Target, an acyltransferase from Eubacteriales (possibly a single domain of it): MQPKRKTPYYLGRLCDGTSICPNLVGGGTVRIGKGSEIGERCRISIANSLEIGEKVLLSPNVYITDCDHEYRDVDVPVIDQGIVQRGQKVSIGEGSYIGINAVIVGNVRIGRHCVVGANSVVTKDVPDYCVAVGSPAKVIKNMKN

Starting design, a 63-residue minibinder: GLMLHGEALEIPISEFNKFYQESLKEAREYFKKKGLDIKKDKKEFSDYFFKKMNEKLEKYQNQ

In silico complex, binder last:
């Protein structure tokens, strides 16, 4: 008797029968823990590193990037200022839930068992067991307190 | 969405995209060879693509 083979990676559903969601771009590395789900239409743009823990749920249409364009030279168009890549990393701890249409950008750690509300824009760390909502996202509750 | 039930995945995006394009090409060639219409047989196309994609990912993870 042969054991049932398991799929080692979640690729999302076909959106139109000929394309695969989510969309991964960039030169970085992605790690996705067991049991995690990446919803359709997610876009993951990683120049350096994305770590997703176990049993993380990304709802549809989540955008994740570890990159920022450099923009502080007012005499140069942003597209010509390059990418801020040094030390950039995004991590999402085990058991966390990222709501539909959320945006996660920059050097961000989202902890274990977090909830990020729908349509939120996360630009700063979210501590373990916290709920963060809004644009920019703010912690509104610590679920262990 | 489709849930992963297997092992953890760690891979450079460049390798992932290479496998993705190869698997998509193989699935399209399979359908062309069989005379199948992707619009009418979306599930079979998807199943074949995922089969090829997961074969490559599994081989990569076991290196």
């Amino acid at each position: 008797m042969q054991p049932k083979r398991k799929t080692p990676y979640y690729l999302g559903r076909l959106c139109d029968g000929t394309s695969i969601c989510p969309n991964l771009v960039g030169g970085g590395t992605v790690r996705i823990g067991k049991g995690s789900e990446i919803g359709e239409r997610c876009r993951i743009s990683i120049a350096n590193s994305l770590e997703i823990g176990e049993k993380v749920l990304l709802s549809p249409n989540v955008y994740i990037t570890d990159c920022d364009h450099e923009y502080r030279d007012v005499d140069v168009p942003v597209i010509d200022q390059g990418i801020v890549q040094r030390g950039q990393k995004v991590s999402i701890g085990e058991g966390s839930y990222i709501g539909i249409n959320a945006v996660i950008v920059g050097n961000v750690r989202i902890g274990r068992h977090c909830v990020v509300g729908a349509n939120s824009v996360v630009t700063k760390d979210v501590p373990d067991y916290c709920v963060a909502v809004g644009s920019p996202a703010k912690v509104i509750k610590n679920m262990k307190n | 969405g489709l849930m992963l039930h297997g092992e953890a995945l760690e891979i450079p995006i460049s390798e992932f995209n290479k496998f993705y394009q190869e698997s998509l090409k193989e699935a399209r060639e399979y359908f062309k060879k069989k005379g199948l219409d992707i619009k009418k047989d979306k599930k079979e196309f998807s199943d074949y693509f995922f089969k090829k994609m997961n074969e490559k990912l599994e081989k990569y993870q076991n290196q």

The site combines target strands, around Leu24 to Ile32 and Gly35 to Ile38, with loops running from Thr7 to Pro22. The binder brings two short strands and two helices. Its second strand pairs with the backbone of target Val30 and Ile32, its first helix sits against target Ile20 and Leu24, and its second helix lies over target Tyr9, Leu11 and Leu14. All structures and outcomes here come from a model, so they are plausible predictions that no experiment has checked.

Each variant is compared with the parent, meaning the best design so far. The first combines Ile13Glu and Glu58Asp. Binder Ile13, in the first helix, packs among target Leu24, Val25, Gly26, Gly28, Val30 and Ile46 and makes a backbone hydrogen bond with Gly28. Glu58, in the second helix, only grazes target Arg5. Predicted binding is weaker, and the model cannot place the binder reliably. A charge in that hydrophobic patch is the likely problem, though the two swaps are not separated.

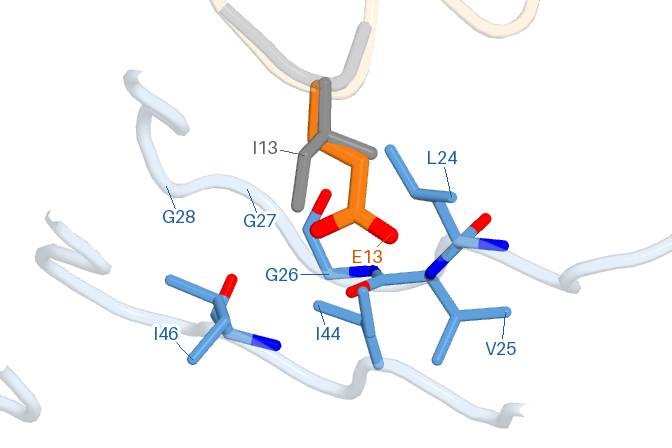
Ile13Glu laid onto the parent's pose near target Leu24, Val25 and Ile46, with the old side chain gray, the new one orange and target residues blue. These views use one predicted model apiece and draw its polar contacts as dashes; the description keeps to bonds found in a majority of the models.

Gly6Leu adds a side chain to the loop between the binder's strands, where glycine lightly brushes target Thr7, Pro8 and Lys34. The variant underperforms in silico and has no dependable pose. The turn may need a backbone shape that glycine adopts more easily, or may lack room for leucine.

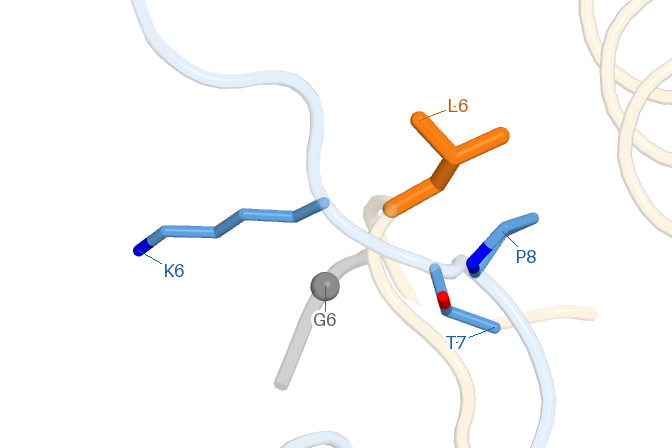
Gly6Leu laid onto the parent's pose, beside target Lys6, Thr7 and Pro8.

Ile13Val shortens the binder side chain that sits among target Leu24, Val30 and Ile46 by one carbon. This gives weaker predicted binding, with the placement uncertain. Valine is still hydrophobic and branched, which suggests that the patch also needs isoleucine's reach.

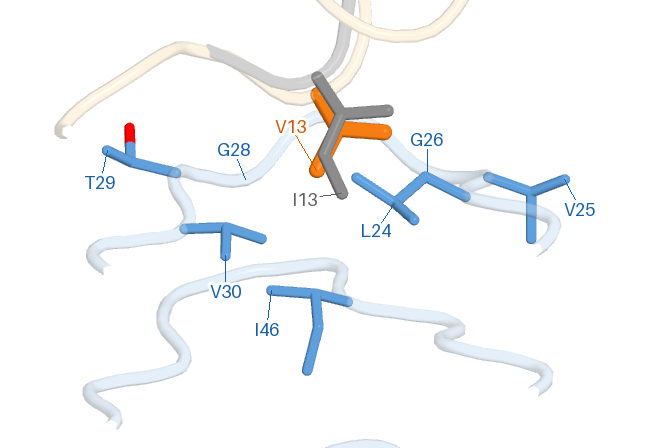
Ile13Val with target Leu24, Val25, Val30 and Ile46.

Next come Leu4Ile and Arg28Lys together. Leu4, in the binder's first strand, has only marginal contact with target Tyr9, Tyr10, Gly35 and Ser36, and Arg28, in the first helix, has no lasting contact. The pair outperforms the parent in silico and is carried forward. Ile4 packs on target Ile32, Gly33 and Lys34 and forms backbone hydrogen bonds with Gly35 and Ser36, while binder Phe49 picks up target Leu14. Lys28 stays out of the interface. Isoleucine's preference for strands could explain the better pairing, but neither swap is tested alone.

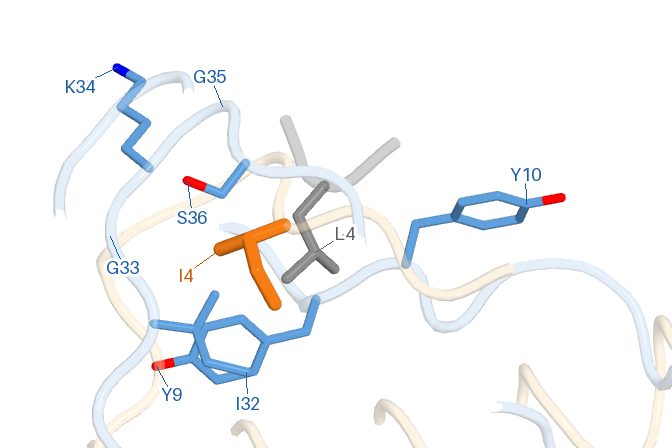
Leu4Ile with target Tyr9 and the stretch from Ile32 to Ser36.

Another variant pairs Ala8Tyr with Phe50Val. The binder's loop residue Ala8 rests on target Gly33, with its backbone hydrogen bonded to target Tyr9. Phe50, in the second helix, covers target Leu11, Gly12, Arg13 and Leu14. Binding is predicted to be weaker. Tyr8 packs on target Arg31 in place of alanine's contacts, and Val50 keeps only Leu11 and Leu14. A new backbone hydrogen bond between binder Glu7 and target Lys34 apparently does not compensate. Either swap could be responsible.

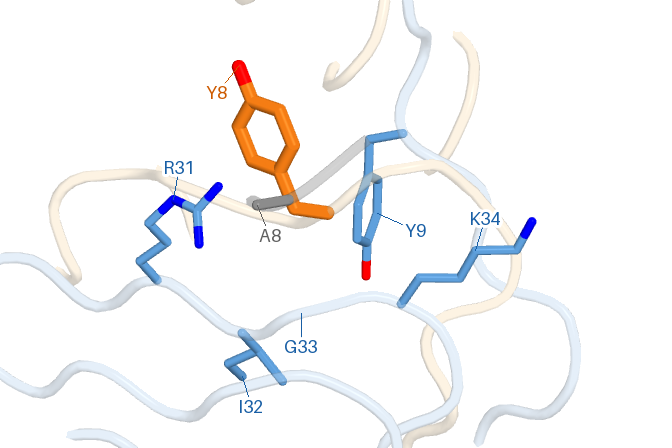
Ala8Tyr with target Tyr9, Arg31 and Gly33.

Glu10Ile changes a residue in the binder's second strand that lies against target Arg31 and forms a salt bridge with it. The result underperforms in silico, and no convincing complex emerges. Isoleucine suits a strand but cannot pair with a positive charge, so the salt bridge probably matters.

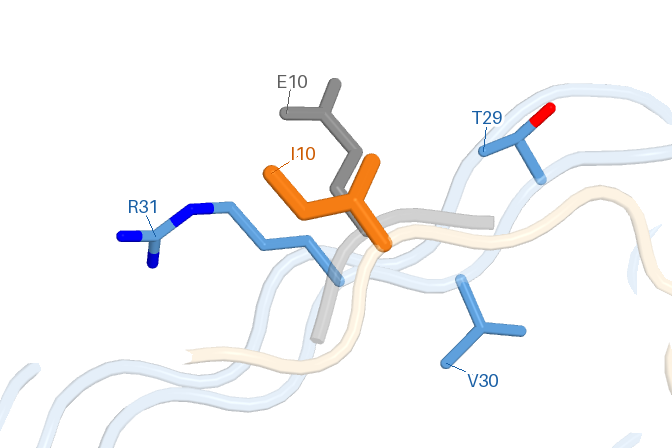
Glu10Ile beside target Thr29, Val30 and Arg31.

Glu7Arg reverses the charge at a binder loop position that scarcely meets target Thr7 and Tyr9. Predicted binding is stronger, making this the new parent. Arg7 packs on target Tyr9, plausibly because its long chain and flat, positive tip suit an aromatic ring.

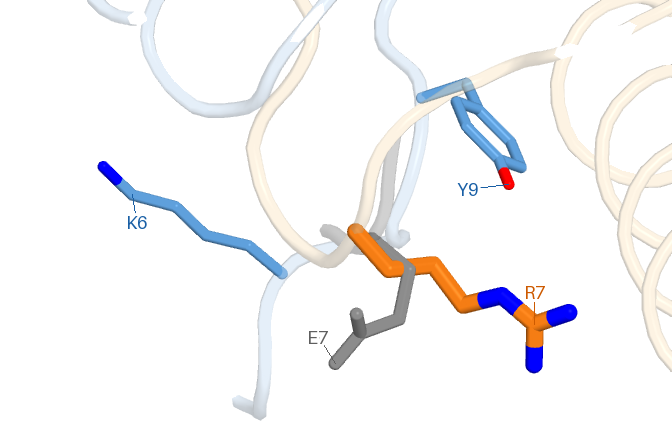
Glu7Arg with target Lys6 and Tyr9.

Leu57Ile moves the branch point of a side chain in the binder's second helix that rests on target Tyr9. It underperforms the parent in silico. Ile57 still reaches Tyr9, but binder Phe49 loses target Leu14 and binder Phe50 loses target Arg13. Isoleucine is less comfortable in a helix than leucine and may alter how this one lies.

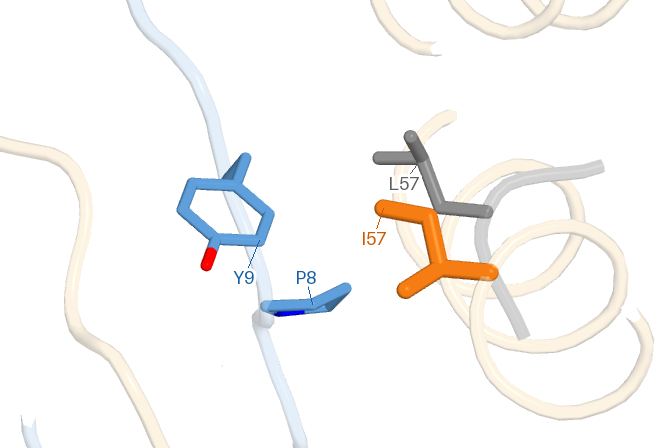
Leu57Ile with target Pro8 and Tyr9.

Leu2Ile makes the same swap in the binder's first strand, where Leu2 packs on target Leu11 and Pro22 and pairs with the backbone of target Ile38. Here predicted binding is much weaker, and the model settles on no trustworthy pose. The fit of the side chain probably counts for more at this spot than strand preference.

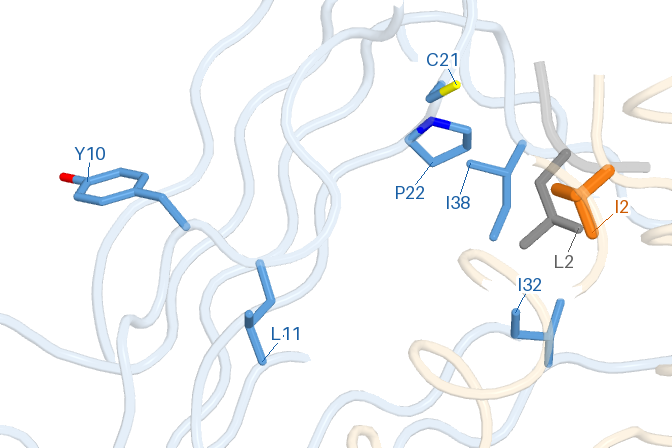
Leu2Ile among target Leu11, Pro22 and Ile38.

Arg7Thr and Glu58Asp shorten two binder side chains at once. In the parent, Arg7 lies on target Tyr9, and Glu58 now packs on target Pro8 and Tyr9. The combination has weaker predicted binding. Thr7 hardly reaches Tyr9 and Asp58 makes no persistent contact. Both seem too short for this loop, although their shares of the loss are unknown.

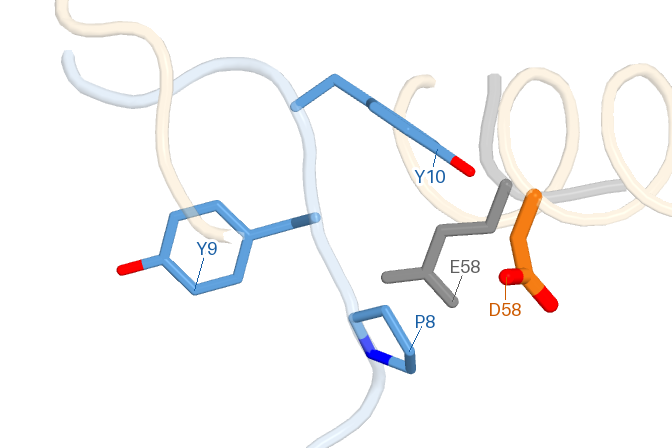
Glu58Asp with target Pro8, Tyr9 and Tyr10.

Asn17Pro replaces a residue in the binder's first helix that hydrogen bonds to the backbone of target Leu24. The variant underperforms badly in silico, with no reliable placement. Proline cannot donate that bond, and it probably also distorts the helix carrying binder Ile13 and Phe16.

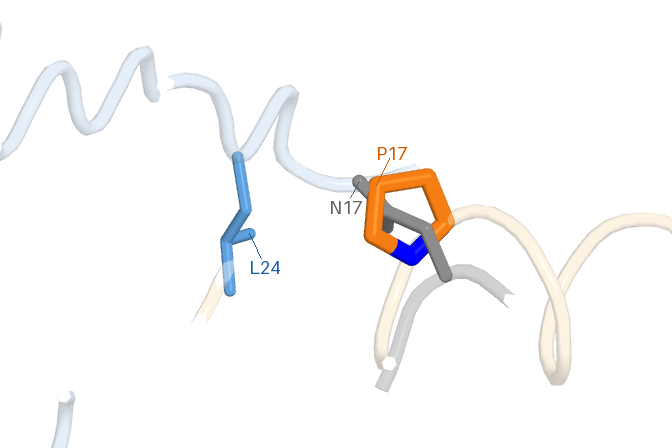
Asn17Pro next to target Leu24.

Phe16Leu and Asn54Leu change one residue in each binder helix. Phe16 packs on target Leu11 and Leu24, while Asn54 lies against target Tyr9 and hydrogen bonds to its backbone. Predicted binding is far weaker, and the pose is left in doubt. One swap shrinks a hydrophobic contact and the other removes a polar group, so either or both could be the cause.

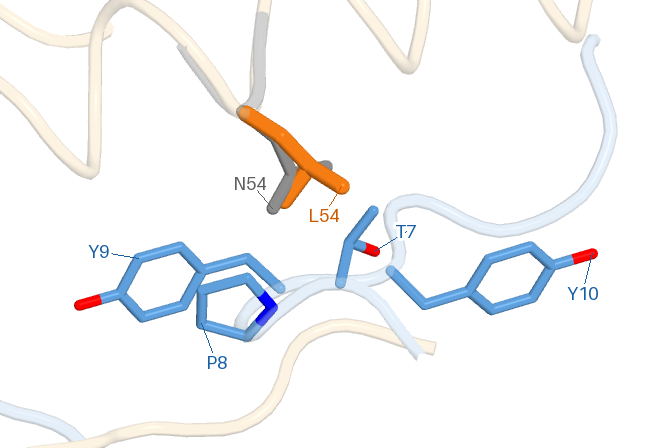
Asn54Leu laid onto the parent's pose, beside target Thr7, Pro8, Tyr9 and Tyr10.

Phe50Gln puts a polar side chain where the binder's aromatic ring currently covers target Tyr10, Leu11, Gly12 and Arg13. This outperforms the parent in silico and takes its place. Gln50 still packs on Tyr10 and Leu11, and adds hydrogen bonds to the backbone of Leu11 and Gly12. Elsewhere, binder His5 gains target Pro8, the backbone of binder Arg7 bonds to target Tyr9, and binder Tyr20 reaches target Leu11. The amide likely satisfies loop backbone groups that phenylalanine could only cover.

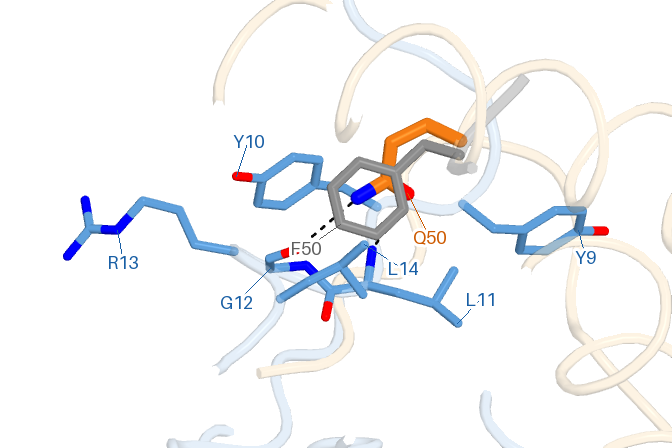
Phe50Gln along the target loop from Tyr9 to Leu14.

Leu9Phe enlarges a residue in the binder's second strand that packs on target Tyr9 and pairs with the backbone of target Ile32. Much weaker binding is predicted. Phe9 keeps both contacts and adds packing on Ile32, but binder Arg7 loses its bond to target Tyr9, and binder Tyr20 loses target Leu11 and its hydrogen bond to the Ser19 backbone. The ring may fit only by nudging the rest of the binder out of position.

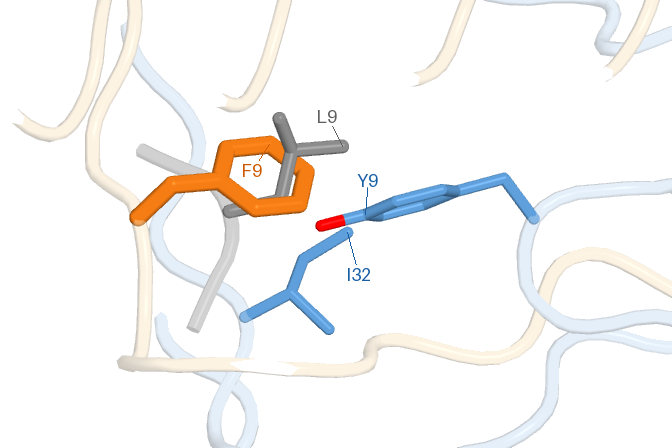
Leu9Phe with target Tyr9 and Ile32.

His5Val alters the binder's loop where histidine packs on target Thr7 and Pro8 and makes a backbone hydrogen bond with Pro8. In silico it underperforms by a wide margin. Val5 merely skims target Tyr9 and Lys34, and binder Arg7 and Tyr20 lose the same contacts as with Leu9Phe. Binder Tyr20 does gain target Cys21, and binder Gln61 gains target Tyr9. Histidine seems to hold the two loops together in a way that valine cannot.

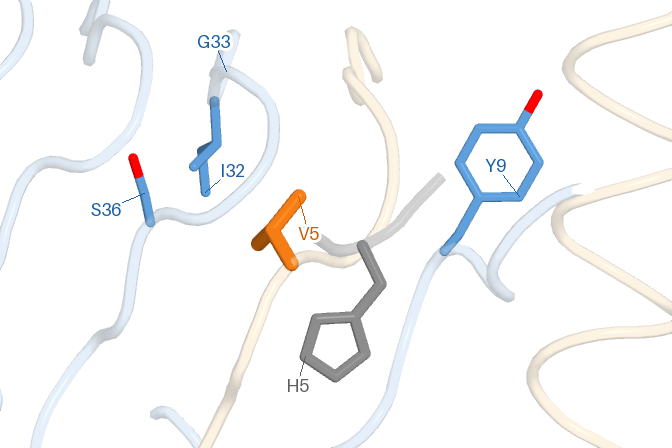
His5Val, with the old binder laid onto the new pose, near target Tyr9, Ile32, Gly33 and Ser36.

Gln50Met swaps the binder amide that packs on target Tyr10 and Leu11, and bonds to the backbone of Leu11 and Gly12, for a nonpolar chain of similar length. Predicted binding is a great deal weaker. Met50 keeps only the packing on Leu11, and the pose shifts. Backbone pairing with target Gly12 passes from binder Gly1 to Met3, and pairing with target Tyr10 passes from binder Met3 to His5. Binder Leu2 loses its packing on target Ile38, while binder Asn54 gains a bond to the target Leu11 backbone. Since phenylalanine also does worse than glutamine, hydrogen bonding looks like the useful feature here.

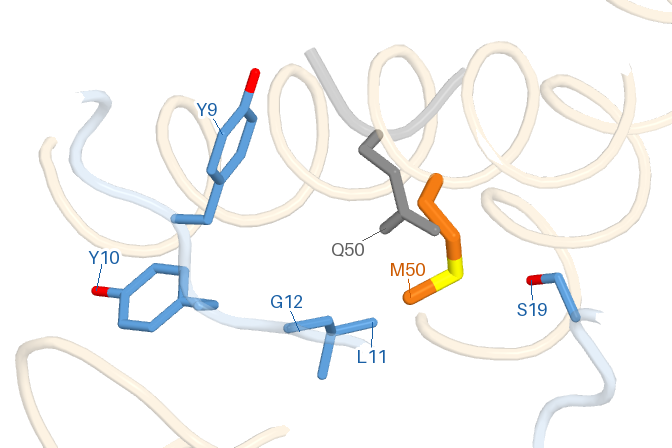
Gln50Met with target Tyr9, Tyr10, Leu11, Gly12 and Ser19.

The best design overall is the Phe50Gln variant, which also carries Leu4Ile, Glu7Arg and Arg28Lys. Its interface is modelled with confidence, and its predicted binding is far stronger than that of the starting design.

Final design: GLMIHGRALEIPISEFNKFYQESLKEAKEYFKKKGLDIKKDKKEFSDYFQKKMNEKLEKYQNQ

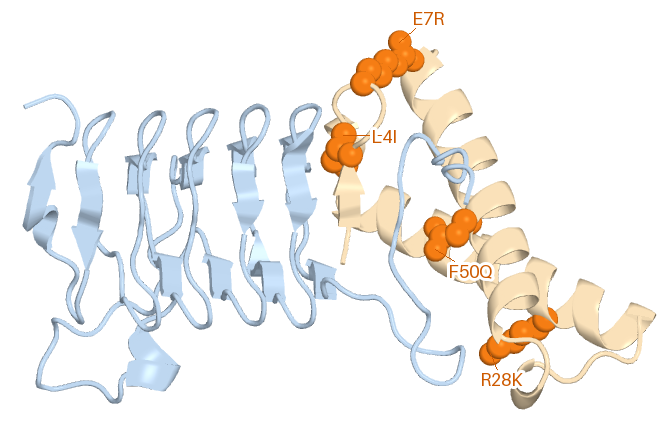
The final complex, with the target pale blue, the binder pale orange and the side chains that differ from the start as orange spheres.

For this target, the predictions favor a binder that pairs backbone with backbone and fills the neighboring hydrophobic spots precisely. The binder's first strand runs between target Pro8 to Gly12 and Gly35 to Ile38, with leucine favored at position 2 and probably isoleucine at 4. Its second strand does best with leucine at 9, against target Tyr9, and an acid at 10, facing target Arg31. The connecting loop prefers His5, Gly6 and Arg7.

In the binder's helices, the predictions favor a full-length isoleucine at 13 for the target's Leu24, Val30 and Ile46 patch, and leucine at 57 against target Tyr9. Exposed target backbone is best met with amides: Gln50 has the clearest support, with Asn17 and Asn54 playing similar roles. Binder Phe16 and Glu58 are worth keeping too, though they, like Asn54, are changed only in pairs. The things to avoid are a shorter or probably a charged residue at 13, extra bulk at 6 or 9, proline at 17 and a purely hydrophobic side chain at 50. Even leucine and isoleucine should not be treated as interchangeable.